# Tuning a minibinder against Peptidase M52

The target is Peptidase M52 from Actinomycetes.

Target sequence: MSTVIIGIGNTYRRDDGVGPVVAAAVGEQKLPGVRVVAGIEDPLSLLEVWPGAALAVLVDAAVASPPAPGRIHRIAAGEVTAPGGLSTHDLDIAGALALGRALGRAPERLVLFTVEAADTSHGIGLTPPVAAAVPQVVGAIMAEIGGFG

Starting minibinder: NLEDEFIFLAKIKRLAEMYLRRFEREEAEGDDSEEAARERAALKAKIIAAIEQLDRQIDRLMEKMRRARQ

Predicted starting complex, target first:
Amino acid sequence: MSTVIIGIGNTYRRDDGVGPVVAAAVGEQKLPGVRVVAGIEDPLSLLEVWPGAALAVLVDAAVASPPAPGRIHRIAAGEVTAPGGLSTHDLDIAGALALGRALGRAPERLVLFTVEAADTSHGIGLTPPVAAAVPQVVGAIMAEIGGFG
Amino acid sequence: NLEDEFIFLAKIKRLAEMYLRRFEREEAEGDDSEEAARERAALKAKIIAAIEQLDRQIDRLMEKMRRARQ
Repeated sequence: MSTVIIGIGNTYRRDDGVGPVVAAAVGEQKLPGVRVVAGIEDPLSLLEVWPGAALAVLVDAAVASPPAPGRIHRIAAGEVTAPGGLSTHDLDIAGALALGRALGRAPERLVLFTVEAADTSHGIGLTPPVAAAVPQVVGAIMAEIGGFG
Repeated sequence: NLEDEFIFLAKIKRLAEMYLRRFEREEAEGDDSEEAARERAALKAKIIAAIEQLDRQIDRLMEKMRRARQ
């Protein structure tokens, strides 16, 4: 019965910091059995962070064409690793999960939330539409955790 | 299709190789207890075994792709 919230991205690249911002906000809730790791930028770090978790919730930025900044997507593990589902925004997460499963270093369940970015240039701070999405993603994560502990 | 499968297996193998290199660098650190050292050795062995299994899978897939071109 353990949950890890993983914020993917870099707070020095505007909206690419949405994952860490969301993770920090969830961490402020001080939920029992929930640990938070922010600022992960490479898939091998996932193999160090998520082993032993019953639930791993990842939060990352997405870039879409045409853009809909602030739009939130929820992607379950089956959709991340399915061959026909490789339209996900990060093949590296799928590879890390596959390798993790082969090594016995994977979470039991994985859910990915993405927030579409408006601006990922160098700089600190989320753009207004992405900042407005943060409370919504936090609420969705709380729902994933909810009823559990 | 065989080409997409090959790309995915190659990606996993590359990640496993990078993990092994990172793991070996980190082995040089710190004062491990005997139990921690054994756990590290066990994980390293699993990484190596996964790479070897991936190599065999990739070899078989390459043979299938080669035959499909004949």

All structures and binding outcomes here are predicted, not measured.

## Variant 1

Q: What do F6Y, Y19L, K46A and I47T do to the binder? Tyr19 touches target Leu44, Leu47 and Leu103 and hydrogen-bonds to Glu48 and Arg105. Ile47 meets target Leu103, Lys46 grazes it, and Phe6 has no lasting contact.

A: Predicted binding is about the same, so the start remains the working design. Leu19 keeps only target Leu44, and Thr47 loosens. Binder Arg22 gains a salt bridge to target Glu48 and binder Leu43 reaches target Leu103, which may compensate.

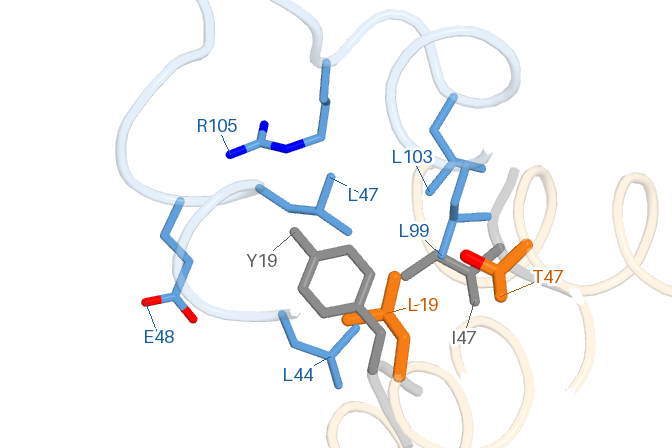
Y19L and I47T near target Leu44, Glu48 and Leu103, with old side chains gray, new ones orange and target residues blue. The close-ups each come from a single predicted structure, whose polar contacts are dashed; the text goes by what most predictions agree on, which may be fewer bonds.

## Variant 2

Q: How about I12T, R14E, F23L and A50V? Ile12 lies against target Ala98 and Leu99, and Ala50 brushes target Leu103. Binder Arg14 and Phe23 have no steady partners.

A: The set is predicted to boost binding and becomes the working design. Thr12 keeps target Leu99, the larger Val50 reaches target Ala102, and binder Ile7 and Leu43 pick up target Leu91 and Leu103, respectively. Broader hydrophobic coverage may help, though no substitution can be credited alone.

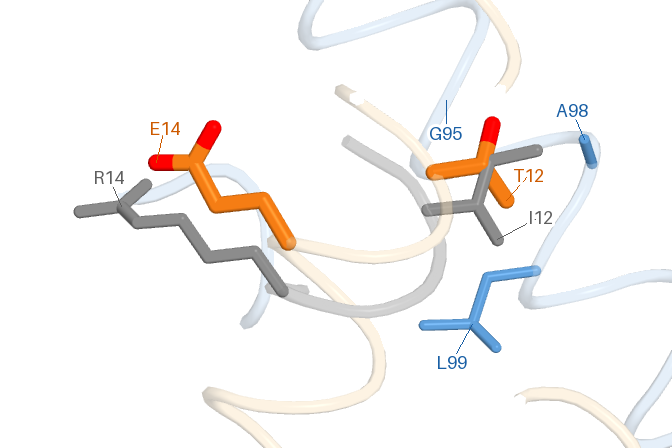
I12T and R14E, with target Gly95, Ala98 and Leu99.

## Variant 3

Q: What follows from F8T, Y19Q, R22H and V50S? Phe8 covers target Thr81, Ala94 and Ala98, while Tyr19 spans the target's leucine patch (Leu44, Leu47, Leu103) and bonds to its Arg105. Arg22 pairs with target Glu48, and Val50 meets target Ala102.

A: The calculation strongly disfavors this variant and cannot place it reliably. Smaller polar side chains probably remove too much hydrophobic surface.

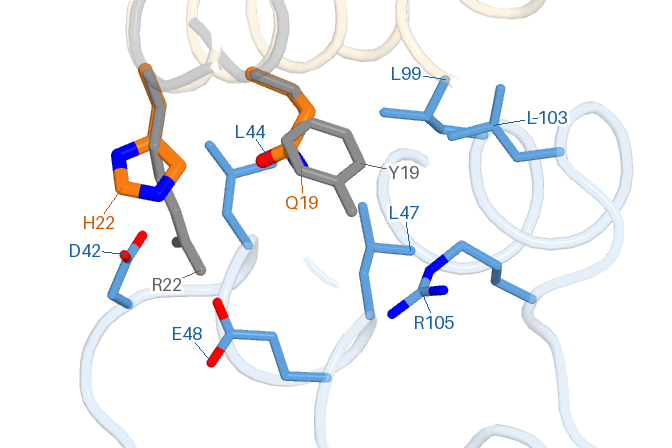
Y19Q and R22H beside target Leu44, Glu48 and Arg105.

## Variant 4

Q: How do K11N, M18R, Y19I and L43I fare? Lys11 touches target Leu91 and forms a salt bridge with target Asp92. Met18, Tyr19 and Leu43 share the target's leucine patch.

A: They are predicted to diminish binding sharply. Arg18 gains a salt bridge to target Asp42, but Asn11 loses steady contact and Ile19 gives up target Leu103 and Arg105. The new charge pair apparently cannot offset the losses.

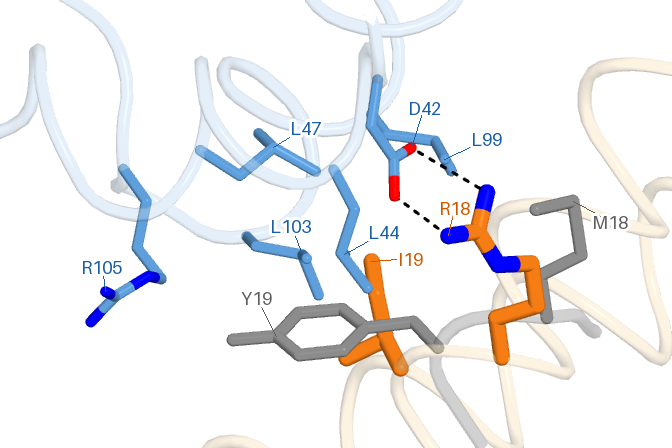
Y19I and M18R near target Asp42, Leu44 and Leu47.

## Variant 5

Q: What about F8Y, T12L, I47W and V50A? Phe8 sits against target Thr81, Ala94 and Ala98. Thr12, Ile47 and Val50 meet target Leu99, Leu103 and Ala102, respectively.

A: This combination is heavily disfavored, and no dependable bound arrangement emerges. Added bulk, especially from tryptophan, might crowd the interface, but there are no contacts to confirm that.

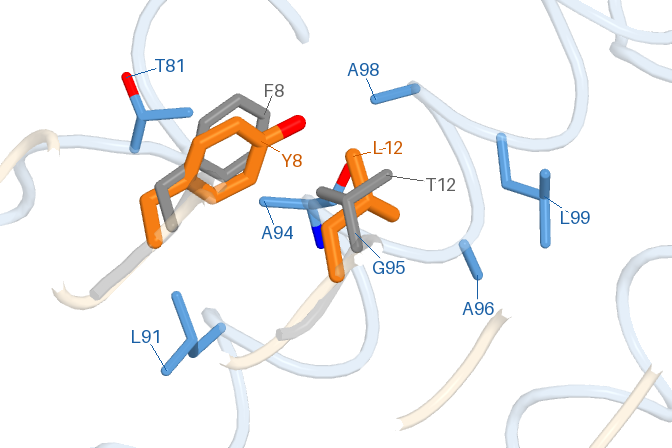
F8Y and T12L overlaid on the earlier design's pose, near target Ala94, Ala98 and Leu99.

## Variant 6

Q: What happens with K11F, L15A, K46D and I47M? Lys11 pairs with target Asp92, and Leu15 nestles among target Pro43, Leu44, Gly95 and Ala96. Ile47 contacts target Leu103, which Lys46 skims.

A: Predicted binding is greatly diminished, and the binder's placement becomes uncertain. Phenylalanine cannot form a salt bridge and alanine fills less space than leucine, so either could contribute.

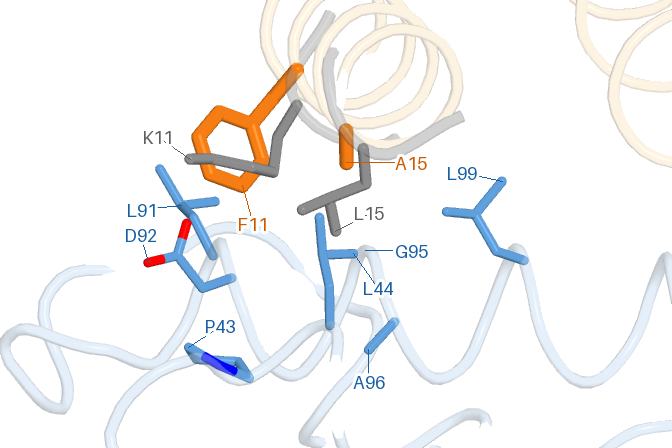
L15A and K11F with target Pro43, Leu44, Asp92 and Gly95.

## Variant 7

Q: Do I7L, E29A, E35K and L43Y change anything? Ile7 rests on target Leu91 and Leu43 on target Leu103. Neither glutamate makes steady contact.

A: The calculation disfavors them. Tyr43 hydrogen-bonds to target Arg105 and binder Lys46 to the backbone of target Leu103, while Leu7 only grazes target Leu91. These contacts do not readily explain the decline, a reminder that extra hydrogen bonds guarantee nothing.

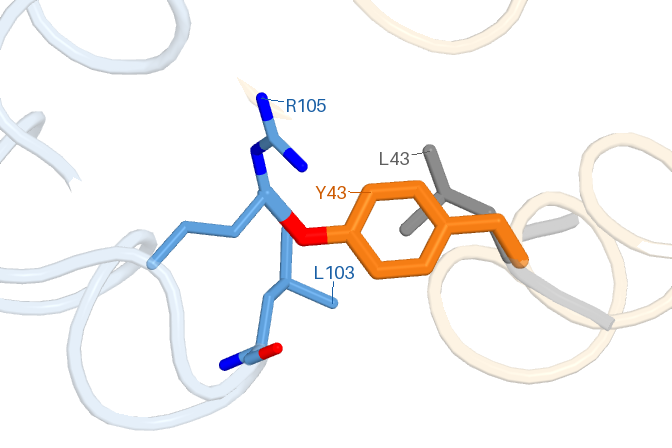
L43Y beside target Leu103 and Arg105.

## Variant 8

Q: Where do F8L, K11R, L15H and I47M lead? Phe8, Lys11 and Leu15 line the target helix from Leu91 to Ala98, and Ile47 meets target Leu103.

A: Binding is predicted to diminish substantially. Arg11 retains the salt bridge to target Asp92, whose backbone bonds to His15. Leu8 holds only target Ala94, while Met47 adds target Leu99. Burying polar histidine in a largely nonpolar spot may cost more than its hydrogen bond repays.

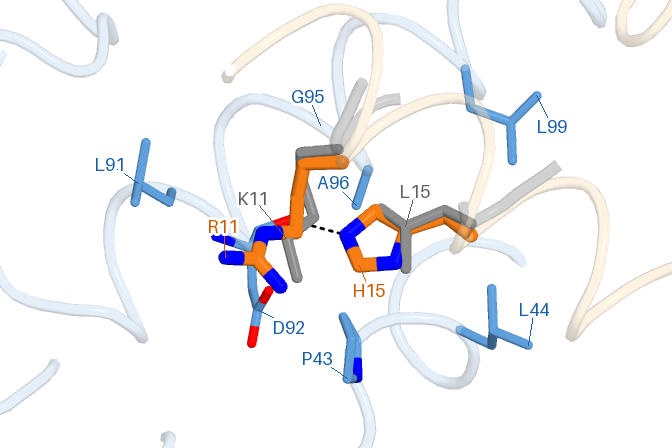
L15H and K11R near target Pro43, Leu44 and Asp92.

## Variant 9

Q: What is the effect of L15F, Y19F, K46R and I47L? Leu15 and Tyr19 both touch target Leu44, and Tyr19 bonds to target Arg105. Lys46 and Ile47 lie by target Leu103.

A: The variant is strongly disfavored in the calculation. Phe15 and binder Met18 lose target Leu44, Phe19 lacks the hydrogen bond, and binder Glu26 comes close to the like-charged target Glu48. A rigid ring at position 15 may upset the fit.

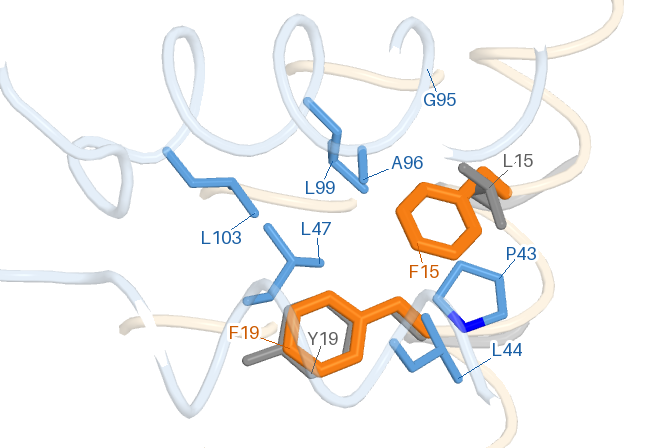
L15F and Y19F with target Pro43, Leu44 and Leu47.

## Variant 10

Q: How does the binder respond to I7V, K11R, Y19I and R22M? Ile7 touches target Leu91 and Tyr19 the leucine patch. Lys11 and Arg22 pair with target Asp92 and Glu48, respectively.

A: Predicted binding diminishes steeply. Arg11 preserves its salt bridge, but neutral Met22 cannot. Val7 hardly reaches target Leu91, and binder Val50 leaves target Ala102. Lost charge pairing and looser edges plausibly add up.

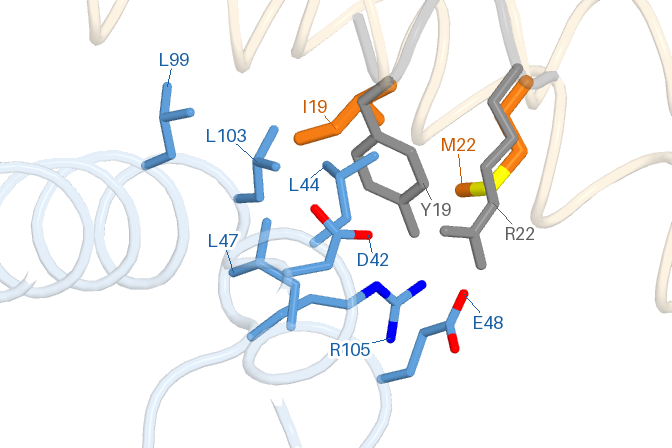
Y19I and R22M near target Leu44, Leu47 and Glu48.

## Variant 11

Q: What comes of I7L, M18F, Y19L and L43A? Ile7 contacts target Leu91, while Met18, Tyr19 and Leu43 cover the target's leucine patch.

A: The calculation disfavors this set by a wide margin. Phe18 keeps target Leu44, but Leu7 and Leu19 make only glancing contacts and Ala43 has no steady one. Since Y19L is tolerated in variant 1, its companions probably matter, perhaps by further uncovering the patch.

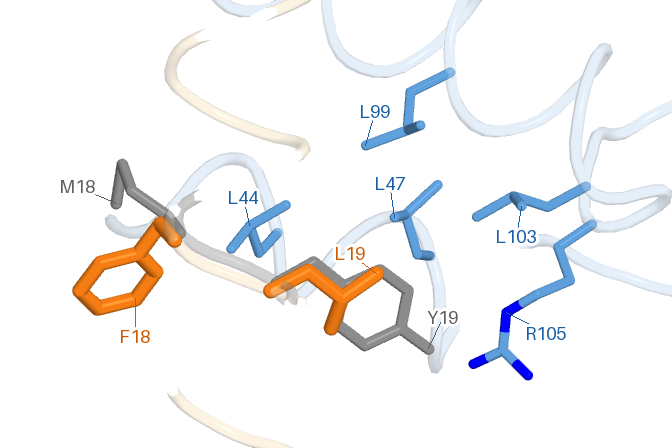
Y19L and M18F beside target Leu44, Leu47 and Leu103.

## Variant 12

Q: And F8L, R22N, L43I and I47R? Phe8 touches target Thr81, Ala94 and Ala98, Arg22 pairs with target Glu48, and Leu43 and Ile47 share target Leu103.

A: They are predicted to diminish binding severely, with no trustworthy model of the complex. Removing a salt bridge while putting a charge beside a target leucine is one possible cause.

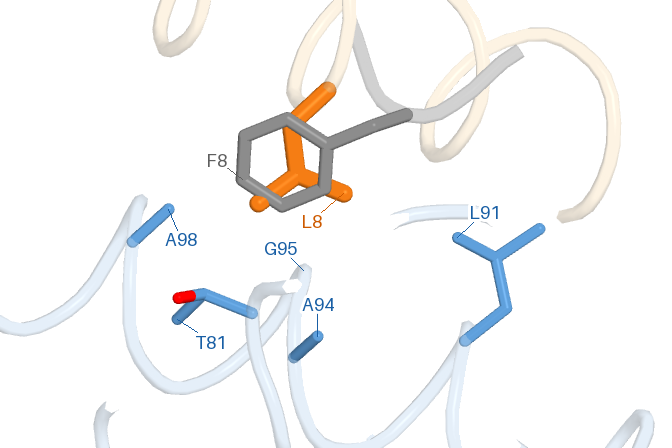
F8L with target Thr81, Ala94 and Ala98.

## Variant 13

Q: What do F8L, A10M, M18I and E26Q do? Phe8 again starts against target Thr81, Ala94 and Ala98, and Met18 against target Leu44. Binder Ala10 and Glu26 lack steady contacts.

A: The calculation favors this set, which replaces variant 2 as the working design. Leu8 keeps target Thr81 and Ala94, binder Thr12 takes over target Ala98, and Ile18 holds target Leu44. Binder Leu43 loses target Leu103.

Met10 and Gln26 make no lasting contact, although removing a negative charge might ease repulsion from target Glu48. F8L also appears in disfavored variants 8 and 12, so its own contribution is unresolved.

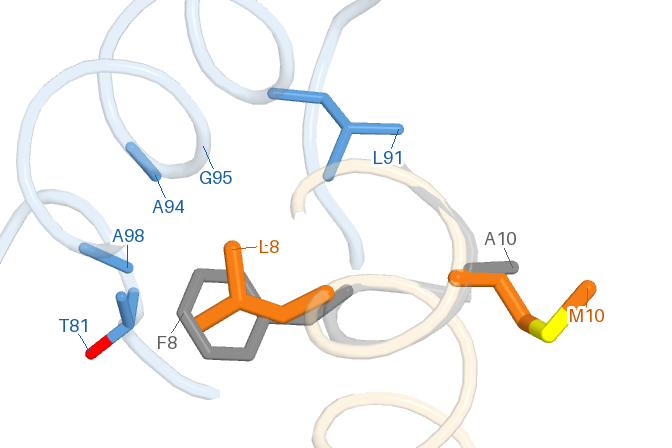
F8L and A10M, with target Thr81, Ala94 and Ala98.

## Variant 14

Q: How do L8W, L15V, A16K and Y19K compare? Leu8 meets target Thr81 and Ala94, and Leu15 target Pro43, Leu44, Gly95 and Ala96. Ala16 faces target Leu99, and Tyr19 covers the leucine patch, now bonding to target Glu48.

A: They are heavily disfavored, and the prediction finds no convincing placement. The lysines would face hydrophobic surface, where shedding their water is likely costly.

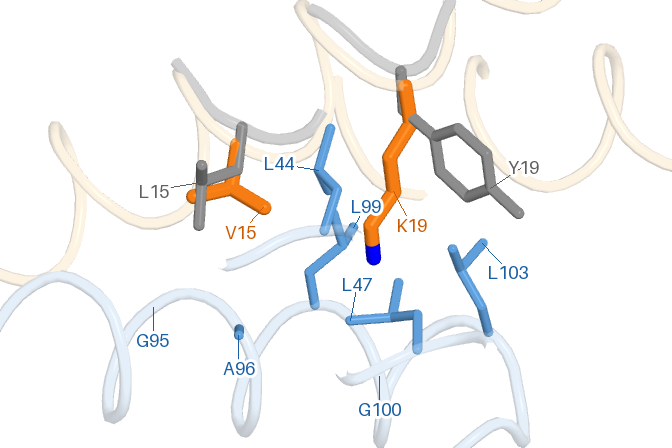
Y19K and L15V overlaid on the earlier design's pose, near target Leu44, Leu47 and Leu99.

## Variant 15

Q: What results from D4Y, L15A, R22M and I47V? Asp4 skims the target loop at Pro83 and Gly84, and Leu15 sits between target helices. Arg22 now pairs with target Asp42 and touches Leu44, while Ile47 meets target Leu103.

A: Modelled binding is greatly diminished. Tyr4 settles against target Pro83 and Val47 keeps target Leu103, but Ala15 makes only faint contacts and Met22 has no salt bridge. A peripheral gain seems unable to replace those interactions.

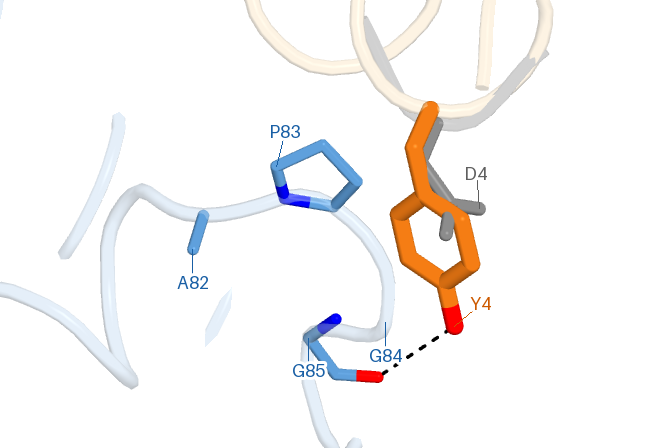
D4Y beside target Pro83 and Gly84.

## Variant 16

Q: What about I7L, Y19L, V50A and Q53S? Ile7 touches target Leu91, Tyr19 the leucine patch and target Glu48, and Val50 target Ala102. Binder Gln53 has no steady partner.

A: Predicted binding is essentially unchanged, and the working design stays. Leu7 keeps target Leu91, Leu19 retains only target Leu44, and Ala50 just brushes target Ala102. As in variant 1, the tyrosine's hydrogen bonding appears dispensable in some settings.

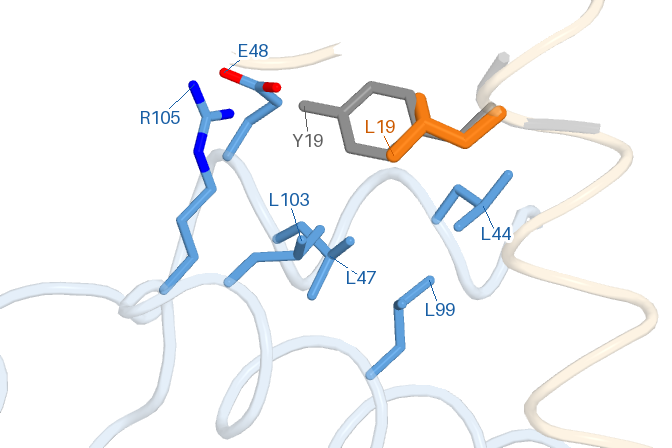
Y19L near target Leu44, Leu47, Glu48 and Leu103.

## What this target wants

The best design is variant 13, strongly favored over the start and with a confidently predicted interface. It carries I12T, R14E, F23L and A50V from variant 2, plus F8L, A10M, M18I and E26Q.

Final sequence: NLEDEFILLMKTKELAEIYLRRLERQEAEGDDSEEAARERAALKAKIIAVIEQLDRQIDRLMEKMRRARQ

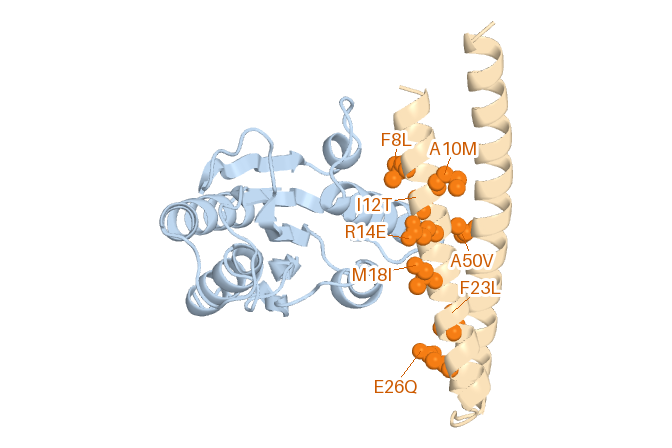
The final complex, with the target pale blue, the binder pale orange and side chains that differ from the start as orange spheres.

The predictions favor a hydrophobic stripe along the binder's first helix, centered on Leu15 against target Pro43, Leu44, Gly95 and Ala96. Positive charges flank it, with Lys11 pairing with target Asp92 and Arg22 with target Asp42 or Glu48. Every variant altering one of these three binder residues is strongly disfavored, though always alongside other substitutions.

Around that center, the favored side chains are mostly small or aliphatic: Ile7 on target Leu91, Leu8 on target Thr81 and Ala94, Thr12 and Ala16 on target Leu99, and Ile18 on target Leu44. Tyr19 covers the leucine patch, though leucine can sometimes stand in. From the second helix, Ile47 and Val50 cover target Leu103 and Ala102.

The calculations argue against shrinking Leu15 or replacing it with a ring, neutralizing the flanking charges, placing charges against the target's leucines, or giving up central contacts for new ones at the rim.